The target is rubrerythrin from Frankiaceae: MDEQDFRAAARDLSRLDHLDVPELEVVYKLERTSGFFYFQLADSLRNEEAAELLRRNGRGEWGHASRMQQALTIKLGCPYEPSADLEGGYPLGPPPPVDAALLAAIARGERAGDADYQRWAGTEPDPNVARLLRINGREDSQHADRVARVSALLDADM

The starting design is an 85-residue minibinder: MEELFEEYLEFLEELKKKASPDLRRRLERMLKEVQIPQYRYFESKVKEAKEAGASEEKIKKIEDRAKKWVEEFKEYFRRLVEEDQ

Modelled complex:
């Protein structure tokens, strides 16, 4: 399944303490994928307030990808342009139904992403790259908070 | 690969004729923002495999994944249009 590639990549990265160029490219691709996922979920909702919160997270994930492009530029010493393969992310199937279990899993994944980013930043020798990683991590926890708000909104609609 | 996606685009054009204006916008947004970039993933994987000298079996496996991906979305959108009516 296409989602297995996404999950496998994330799991492999979570085992690492340090990211070099190839791993940063995978993180870029994963952040593009996360944005696509949020846009798909938002598009499936009838509650416009909840949908906008998910779209905000999706735009945030693409902001994380942009910071990974900046990190790659720093590490390579020259402008980095992602390939179309990386910009397209990992393929996703149709969006699953949005329910409380899915939203809880997404929030847990975002908090785990924060922990991963902080760990990677801790071994990063370039202070500018480390700062970019920490910003992405902190924002992942903000995304988890927004997902909790989505869950509350959808519960109120019941 | 090109033929697969061209057939899919034709499917979407026919499906949009049945969709409400709001659903048509949603279909177009999903195509532009998600599916076109993700189709490029499959194109890149086939190209990469060919350049690496991968077997015909390996290349067909990638192409079969792309076909399954297209068929899943065709069914998903078909259901959305049916529910919209």
């Amino acid at each position: 399944m296409d989602e297995q590639d996404f999950r496998a990549a994330a799991r492999d990265l979570s085992r690492l303490d340090h990211l070099d160029v190839p791993e940063l490219e995978v993180v870029y691709k994963l952040e593009r994928t996360s944005g696509f996922f949020y846009f798909q979920l938002a598009d499936s909702l009838r509650n416009e307030e909840a949908a906008e919160l998910l779209r905000r997270n999706g735009r945030g994930e693409w902001g994380h990808a942009s910071r990974m492009q900046q990190a790659l530029t720093i590490k390579l010493g020259c402008p980095y342009e992602p390939s179309a393969d990386l910009e397209g992310g990992y393929p996703l199937g149709p969006p699953p139904p949005v329910d409380a279990a899915l939203l809880a899993a997404i929030a847990r994944g975002e908090r785990a992403g924060d922990a991963d980013y902080q760990r990677w930043a801790g071994t990063e020798p370039d202070p500018n790259v480390a700062r970019l990683l920490r910003i992405n991590g902190r924002e992942d926890s903000q995304h988890a908070d927004r997902v909790a708000r989505v869950s509350a909104l959808l519960d109120a609609d019941m | 690969m090109e033929e697969l996606f061209e057939e899919y685009l034709e499917f979407l054009e026919e499906l949009k004729k049945k969709a409400s204006p709001d659903l048509r916008r949603r279909l177009e947004r999903m195509l532009k923002e998600v599916q076109i970039p993700q189709y490029r993933y499959f194109e890149s994987k086939v190209k990469e495999a060919k350049e690496a000298g991968a077997s015909e079996e390996k290349i067909k496996k990638i192409e079969d994944r792309a076909k399954k991906w297209v068929e899943e979305f065709k069914e998903y959108f078909r259901r959305l249009v049916e529910e919209d009516q």

The site has a helical face, carrying the target's F36, F39, Q40 and D43, and a neighboring stretch that runs from D85 into a loop rich in proline and glycine. The binder's second helix spans both, while its third lies along the loop at target residues L92 to P95. Every structure and outcome here is computed, and none comes from an assay.

Round 1 makes the binder mutations R26H and Y76N, and predicted engagement of the target wanes sharply. The binder's R26 had hydrogen-bonded to the backbone of target D43, and its Y76 had rested against target P94 and P95. The variant cannot be placed reliably on the target, so there are no new contacts to explain the loss.

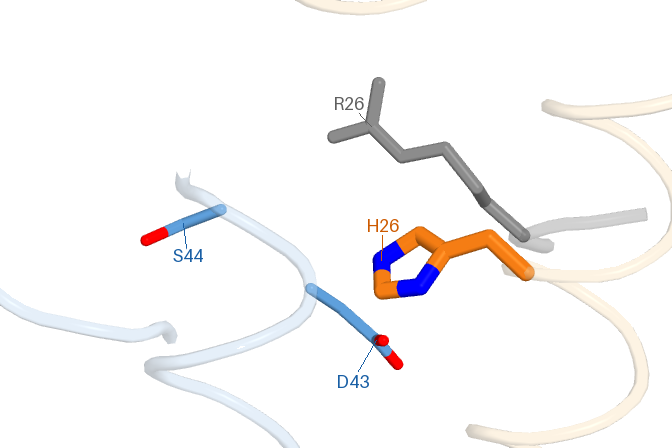
R26H beside target D43 and S44, with the old side chain gray, the new one orange and target residues blue. In every panel, a dashed line is a polar contact in that particular model; some don't hold up in repeat predictions, and the text doesn't count them.

Round 2 brings R29F and F42Y, with the consequence that modelled binding is roughly preserved. Binder position 29 trades a salt bridge with target D43 for contact with target F39, and sheds a positive charge near target R55. The new tyrosine stays on target P91 and adds a hydrogen bond to D2. Gains and losses may cancel, and the starting design remains the incumbent, the best so far.

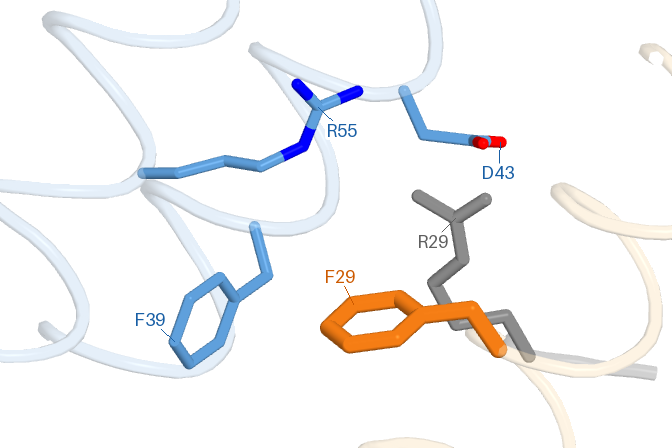
R29F with target F39, D43 and R55.

In round 3 the binder is modified through V34I and K45R, and its predicted affinity holds about steady. Isoleucine reaches target F39 as well as F36 and Q40, while arginine only grazes target D85. Neither mutation is kept.

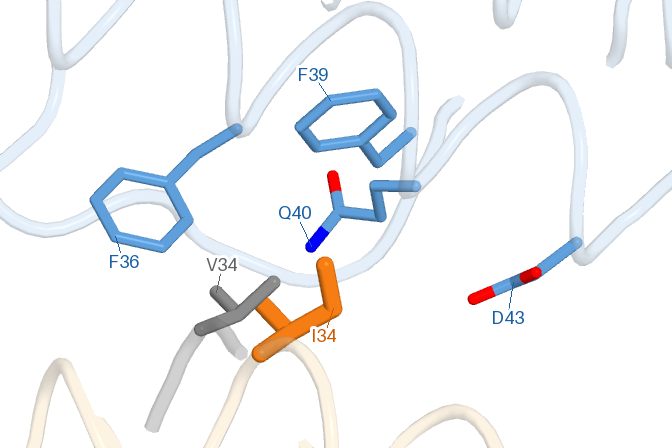
V34I among target F36, F39, Q40 and D43.

Round 4 pairs M30L with Q38H, and computed engagement weakens. Leucine touches target Q40 and D43, but the binder's V34 loses Q40. Histidine keeps the glutamine's hydrogen bond to the target backbone at L92 and swaps the one at Y90 for G88. These contacts do not clearly explain the decline, and the pair is dropped.

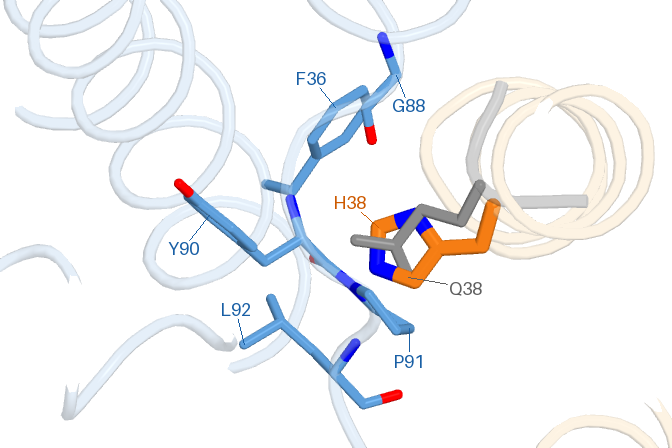
Q38H with target F36, G88, Y90, P91 and L92.

Round 5 introduces K45Q and E48K, and the predicted consequence is much stronger binding. The binder's K45 had been close to another positive charge, target K29, whereas neutral glutamine hydrogen-bonds to target D85. At position 48, a glutamate with no steady partner becomes a lysine that forms a salt bridge with that same aspartate, and the binder's S44 bonds to it too. Better charge matching probably outweighs the loss of the binder's Q38 bonds to the loop. This variant becomes the incumbent.

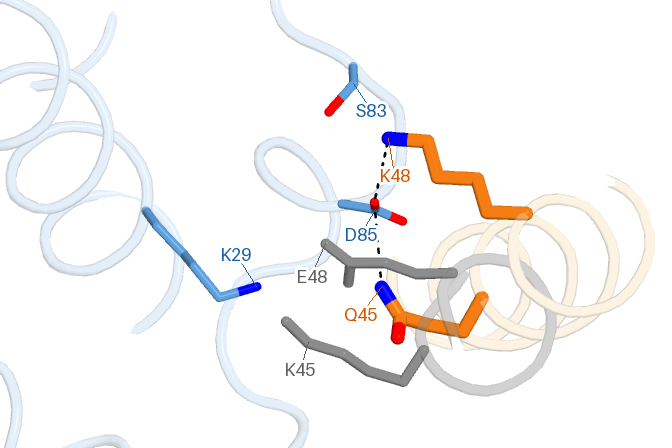
K45Q and E48K with target K29, S83 and D85.

Round 6 alters the new incumbent through R29D and F73Y, and its expected affinity falls. Tyrosine adds hydrogen bonds to target Q40 and the loop backbone, but the short aspartate gives up arginine's contacts with target F39 and R55. The binder's S44 and K48 also lose their bonds to target D85. The losses appear to dominate, and the incumbent stays.

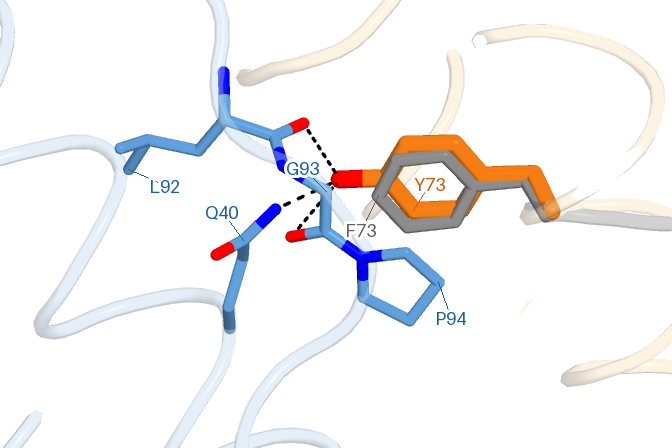
F73Y beside target Q40, L92, G93 and P94.

With R26K, P37L and E72Q in round 7, modelled engagement wanes. Each new side chain retains a partner of the old one, and the binder's Q38 regains its loop bonds. However, binder residues R29, M30 and E33 each lose some packing on the target's helical face, which may account for the drop. All three mutations are discarded.

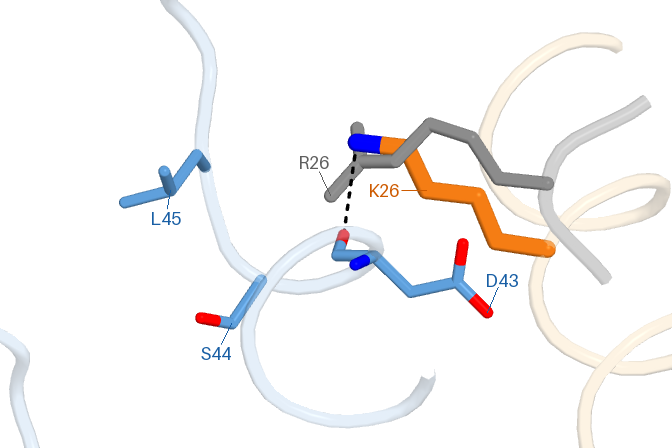
R26K near target D43, S44 and L45.

Round 8 tries Q45R and K48E, and the computed consequence is greatly weakened binding. Arginine only brushes target D85, glutamate finds no lasting contact, and the binder's S44 loses its hydrogen bond. Q38 of the binder again recovers its loop bonds without rescuing the design, which suggests that the network around target D85 matters more. The incumbent keeps Q45 and K48.

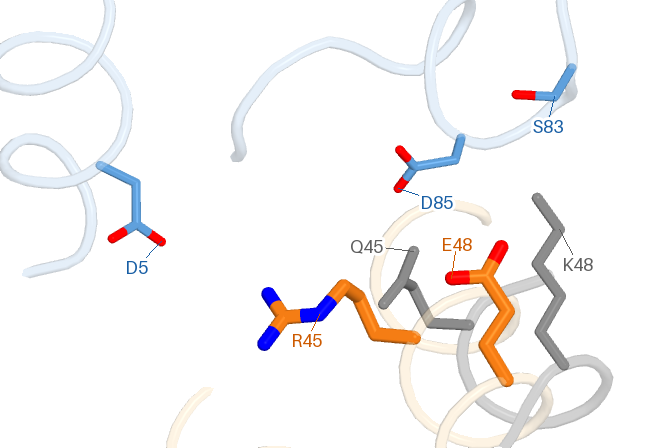
Q45R and K48E with target D5, S83 and D85.

It is through E33K, R65E and F73W that round 9 modifies the binder, and its predicted affinity falls steeply. Tryptophan spreads over target Q40 and G93 to P95 and bonds to the L92 backbone. Meanwhile, binder position 33 leaves target F39, position 65 loses its salt bridge with target D2, and the binder's S44 loses its bond to target D85. Any of these losses could contribute, and nothing is carried forward.

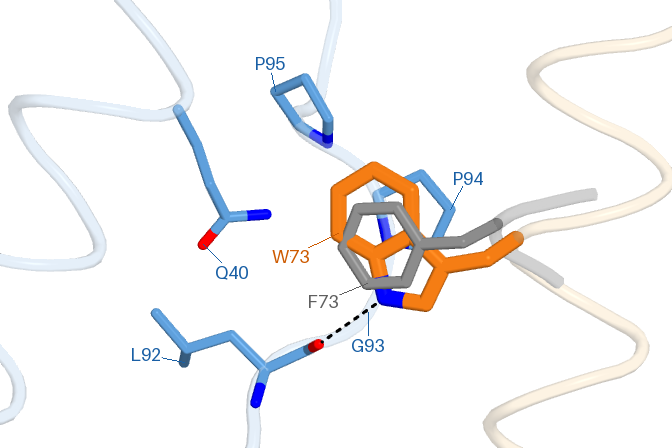
F73W with target Q40 and L92 to P95.

Round 10 combines L9E, Y41Q and F73W, and modelled engagement intensifies. Binder position 9 has no steady target contact before or after, and glutamine touches target D85, G88 and P91 as tyrosine did. Tryptophan extends to target P95, and its ring NH, which phenylalanine lacks, can supply the new hydrogen bond to the target's L92 backbone. The binder's Q38 bonds also return. Tryptophan is a plausible contributor, although it appeared in round 9 too and is never tested alone. All three mutations enter the incumbent.

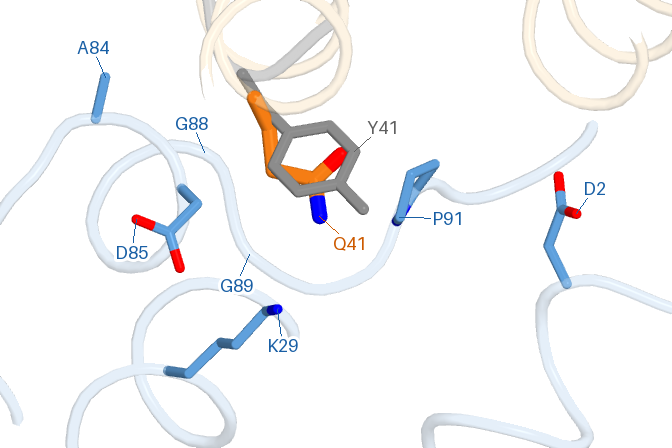
Y41Q among target K29, D85, G88 and P91.

Round 11 tests E33I and E72A, with the consequence that predicted binding stays much the same. Isoleucine settles against target F39, where glutamate had only skimmed target F36 and W62. Alanine still touches target P94, while the binder's Q38 loses its bond to target Y90. The changes may offset each other, and the incumbent stands.

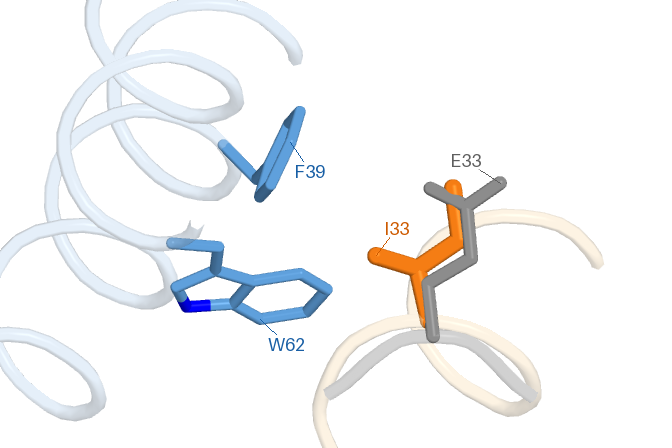
E33I beside target F39 and W62.

Round 12 changes the binder through P37M, Q41Y and S44M, and its computed affinity drops a long way. M37 reaches more of the target loop, but Y41 gives up target D85 and G88 while bonding to D5. M44 hardly meets target D85, where the small serine had fitted against both A84 and D85. The binder's R26 also loses its salt bridge with target D43. The added bulk may unseat the helix, and the variant is set aside.

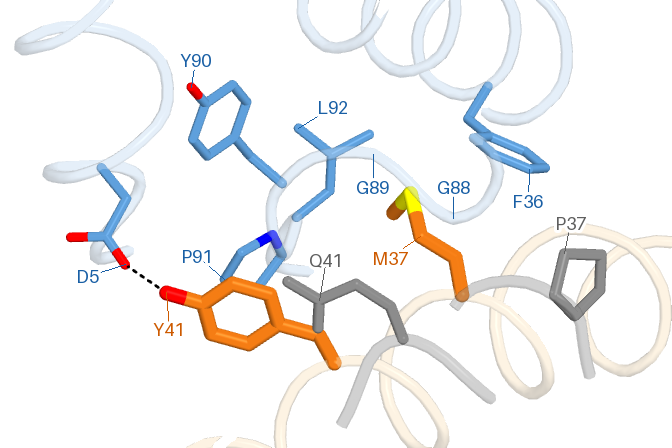
Q41Y and P37M with target D5, F36 and G88 to L92.

With R26Y, W69F and E72N in round 13, predicted engagement wanes markedly. Tyrosine still touches target D43 but makes neither arginine's salt bridge nor its backbone hydrogen bond. Phenylalanine lies against target P91 and L92 but cannot donate tryptophan's hydrogen bond, and asparagine stays on target P94. Packing seems a poor substitute for these polar links, and the incumbent is unchanged.

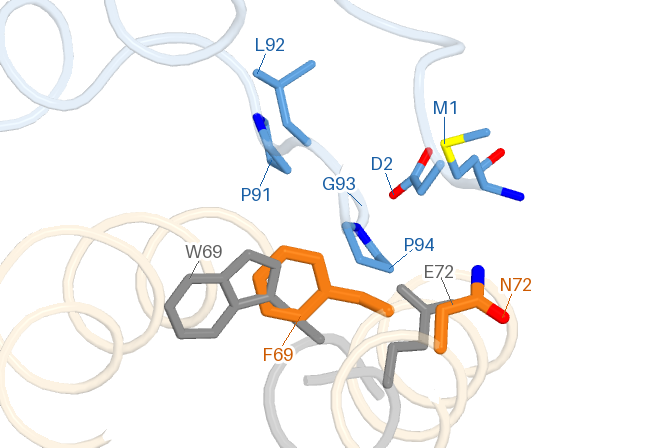
W69F and E72N with target M1, D2 and P91 to P94.

Round 14 brings P37K, S44T and Y76L, and the expected consequence is far weaker binding. Lysine puts a positive charge near target R32, and threonine makes only glancing contact with target D85, while leucine retains target P94 and P95. The salt bridge from binder R26 to target D43 disappears again. Repulsion and a poorer fit are both plausible causes, and none of the mutations is kept.

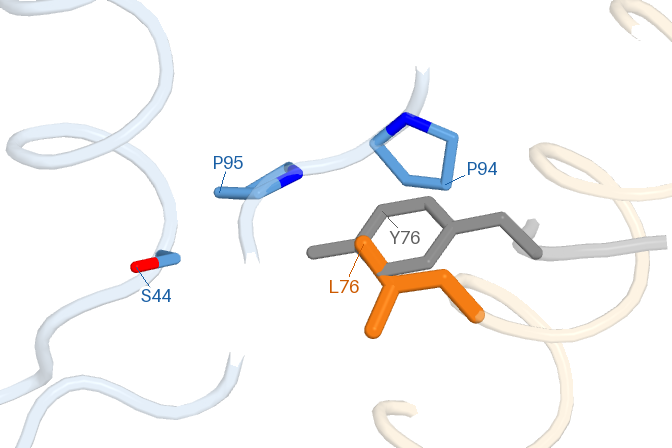
Y76L with target S44, P94 and P95.

In round 15 the binder is modified through E33I and R65D, and its predicted affinity rises. Isoleucine again meets target F39, the binder's V34 gains target Q40, and its S44 bonds to the backbone of target D85. Since E33I brought no clear gain alongside E72A, the accompanying mutation seems to matter. Position 65 has no steady target contact before or after, so its role is unexplained. Both mutations join the incumbent.

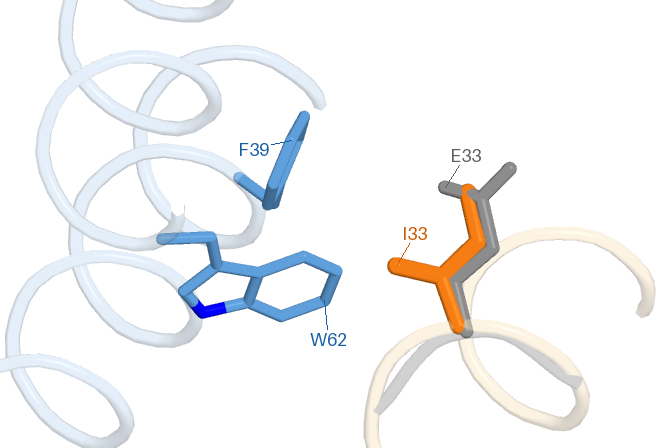
E33I with target F39 and W62.

Round 16 makes Q41Y, E72V and W73S, and computed engagement falls away sharply. No reliable bound arrangement emerges, so only the old contacts offer clues. Serine is probably too small to replace tryptophan across the target's Q40 and loop, but the other two mutations may share the cost. The incumbent stays.

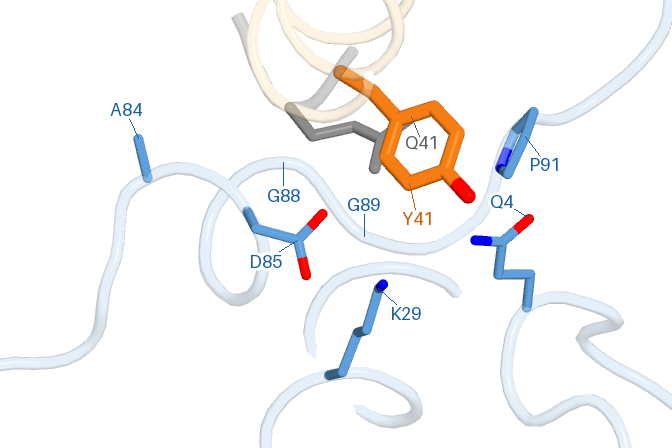
Q41Y near target K29, D85, G88 and P91.

The best design overall comes from round 15 and carries L9E, E33I, Y41Q, K45Q, E48K, R65D and F73W. Its interface is confidently modelled, and it is predicted to bind far better than the starting design.

Its sequence is: MEELFEEYEEFLEELKKKASPDLRRRLERMLKIVQIPQYRQFESQVKKAKEAGASEEKIKKIEDDAKKWVEEWKEYFRRLVEEDQ

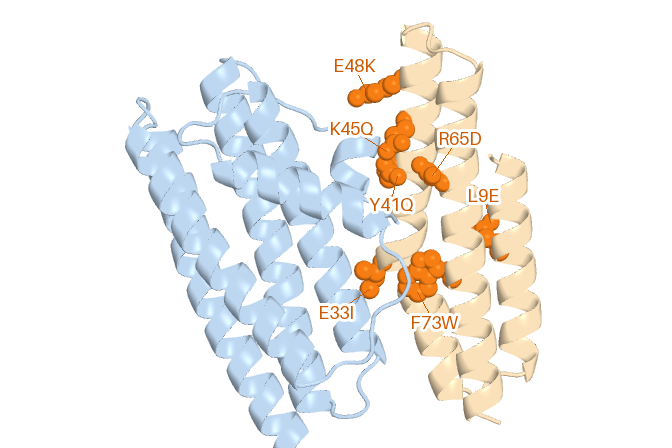
The final complex, with the target pale blue, the binder pale orange and the side chains that differ from the start as orange spheres.

The predictions favor a binder that holds three parts of this target. Around the target's D85, they favor a lysine at binder position 48 for the salt bridge, a small serine at 44 and glutamines at 41 and 45, although Q45 has no steady contact in the final model. Along the target's loop, they favor side chains that can donate hydrogen bonds to the backbone, namely the binder's Q38, W69 and W73, with its F42 and Y76 laying rings against the prolines. On the helical face, they favor the binder's R26 and R29 paired with target D43, and its nonpolar M30, I33, V34 and P37 covering target F36, F39 and Q40.

The predictions disfavor replacing the binder's R26, pairing arginine at 45 with glutamate at 48, enlarging positions 37 and 44, placing a positive charge beside target R32, and shrinking position 73 to serine. Because every mutation comes with others, these preferences rest on combinations. Across them, added contacts often fail to help when the binder's polar links to target D43 or D85 are lost.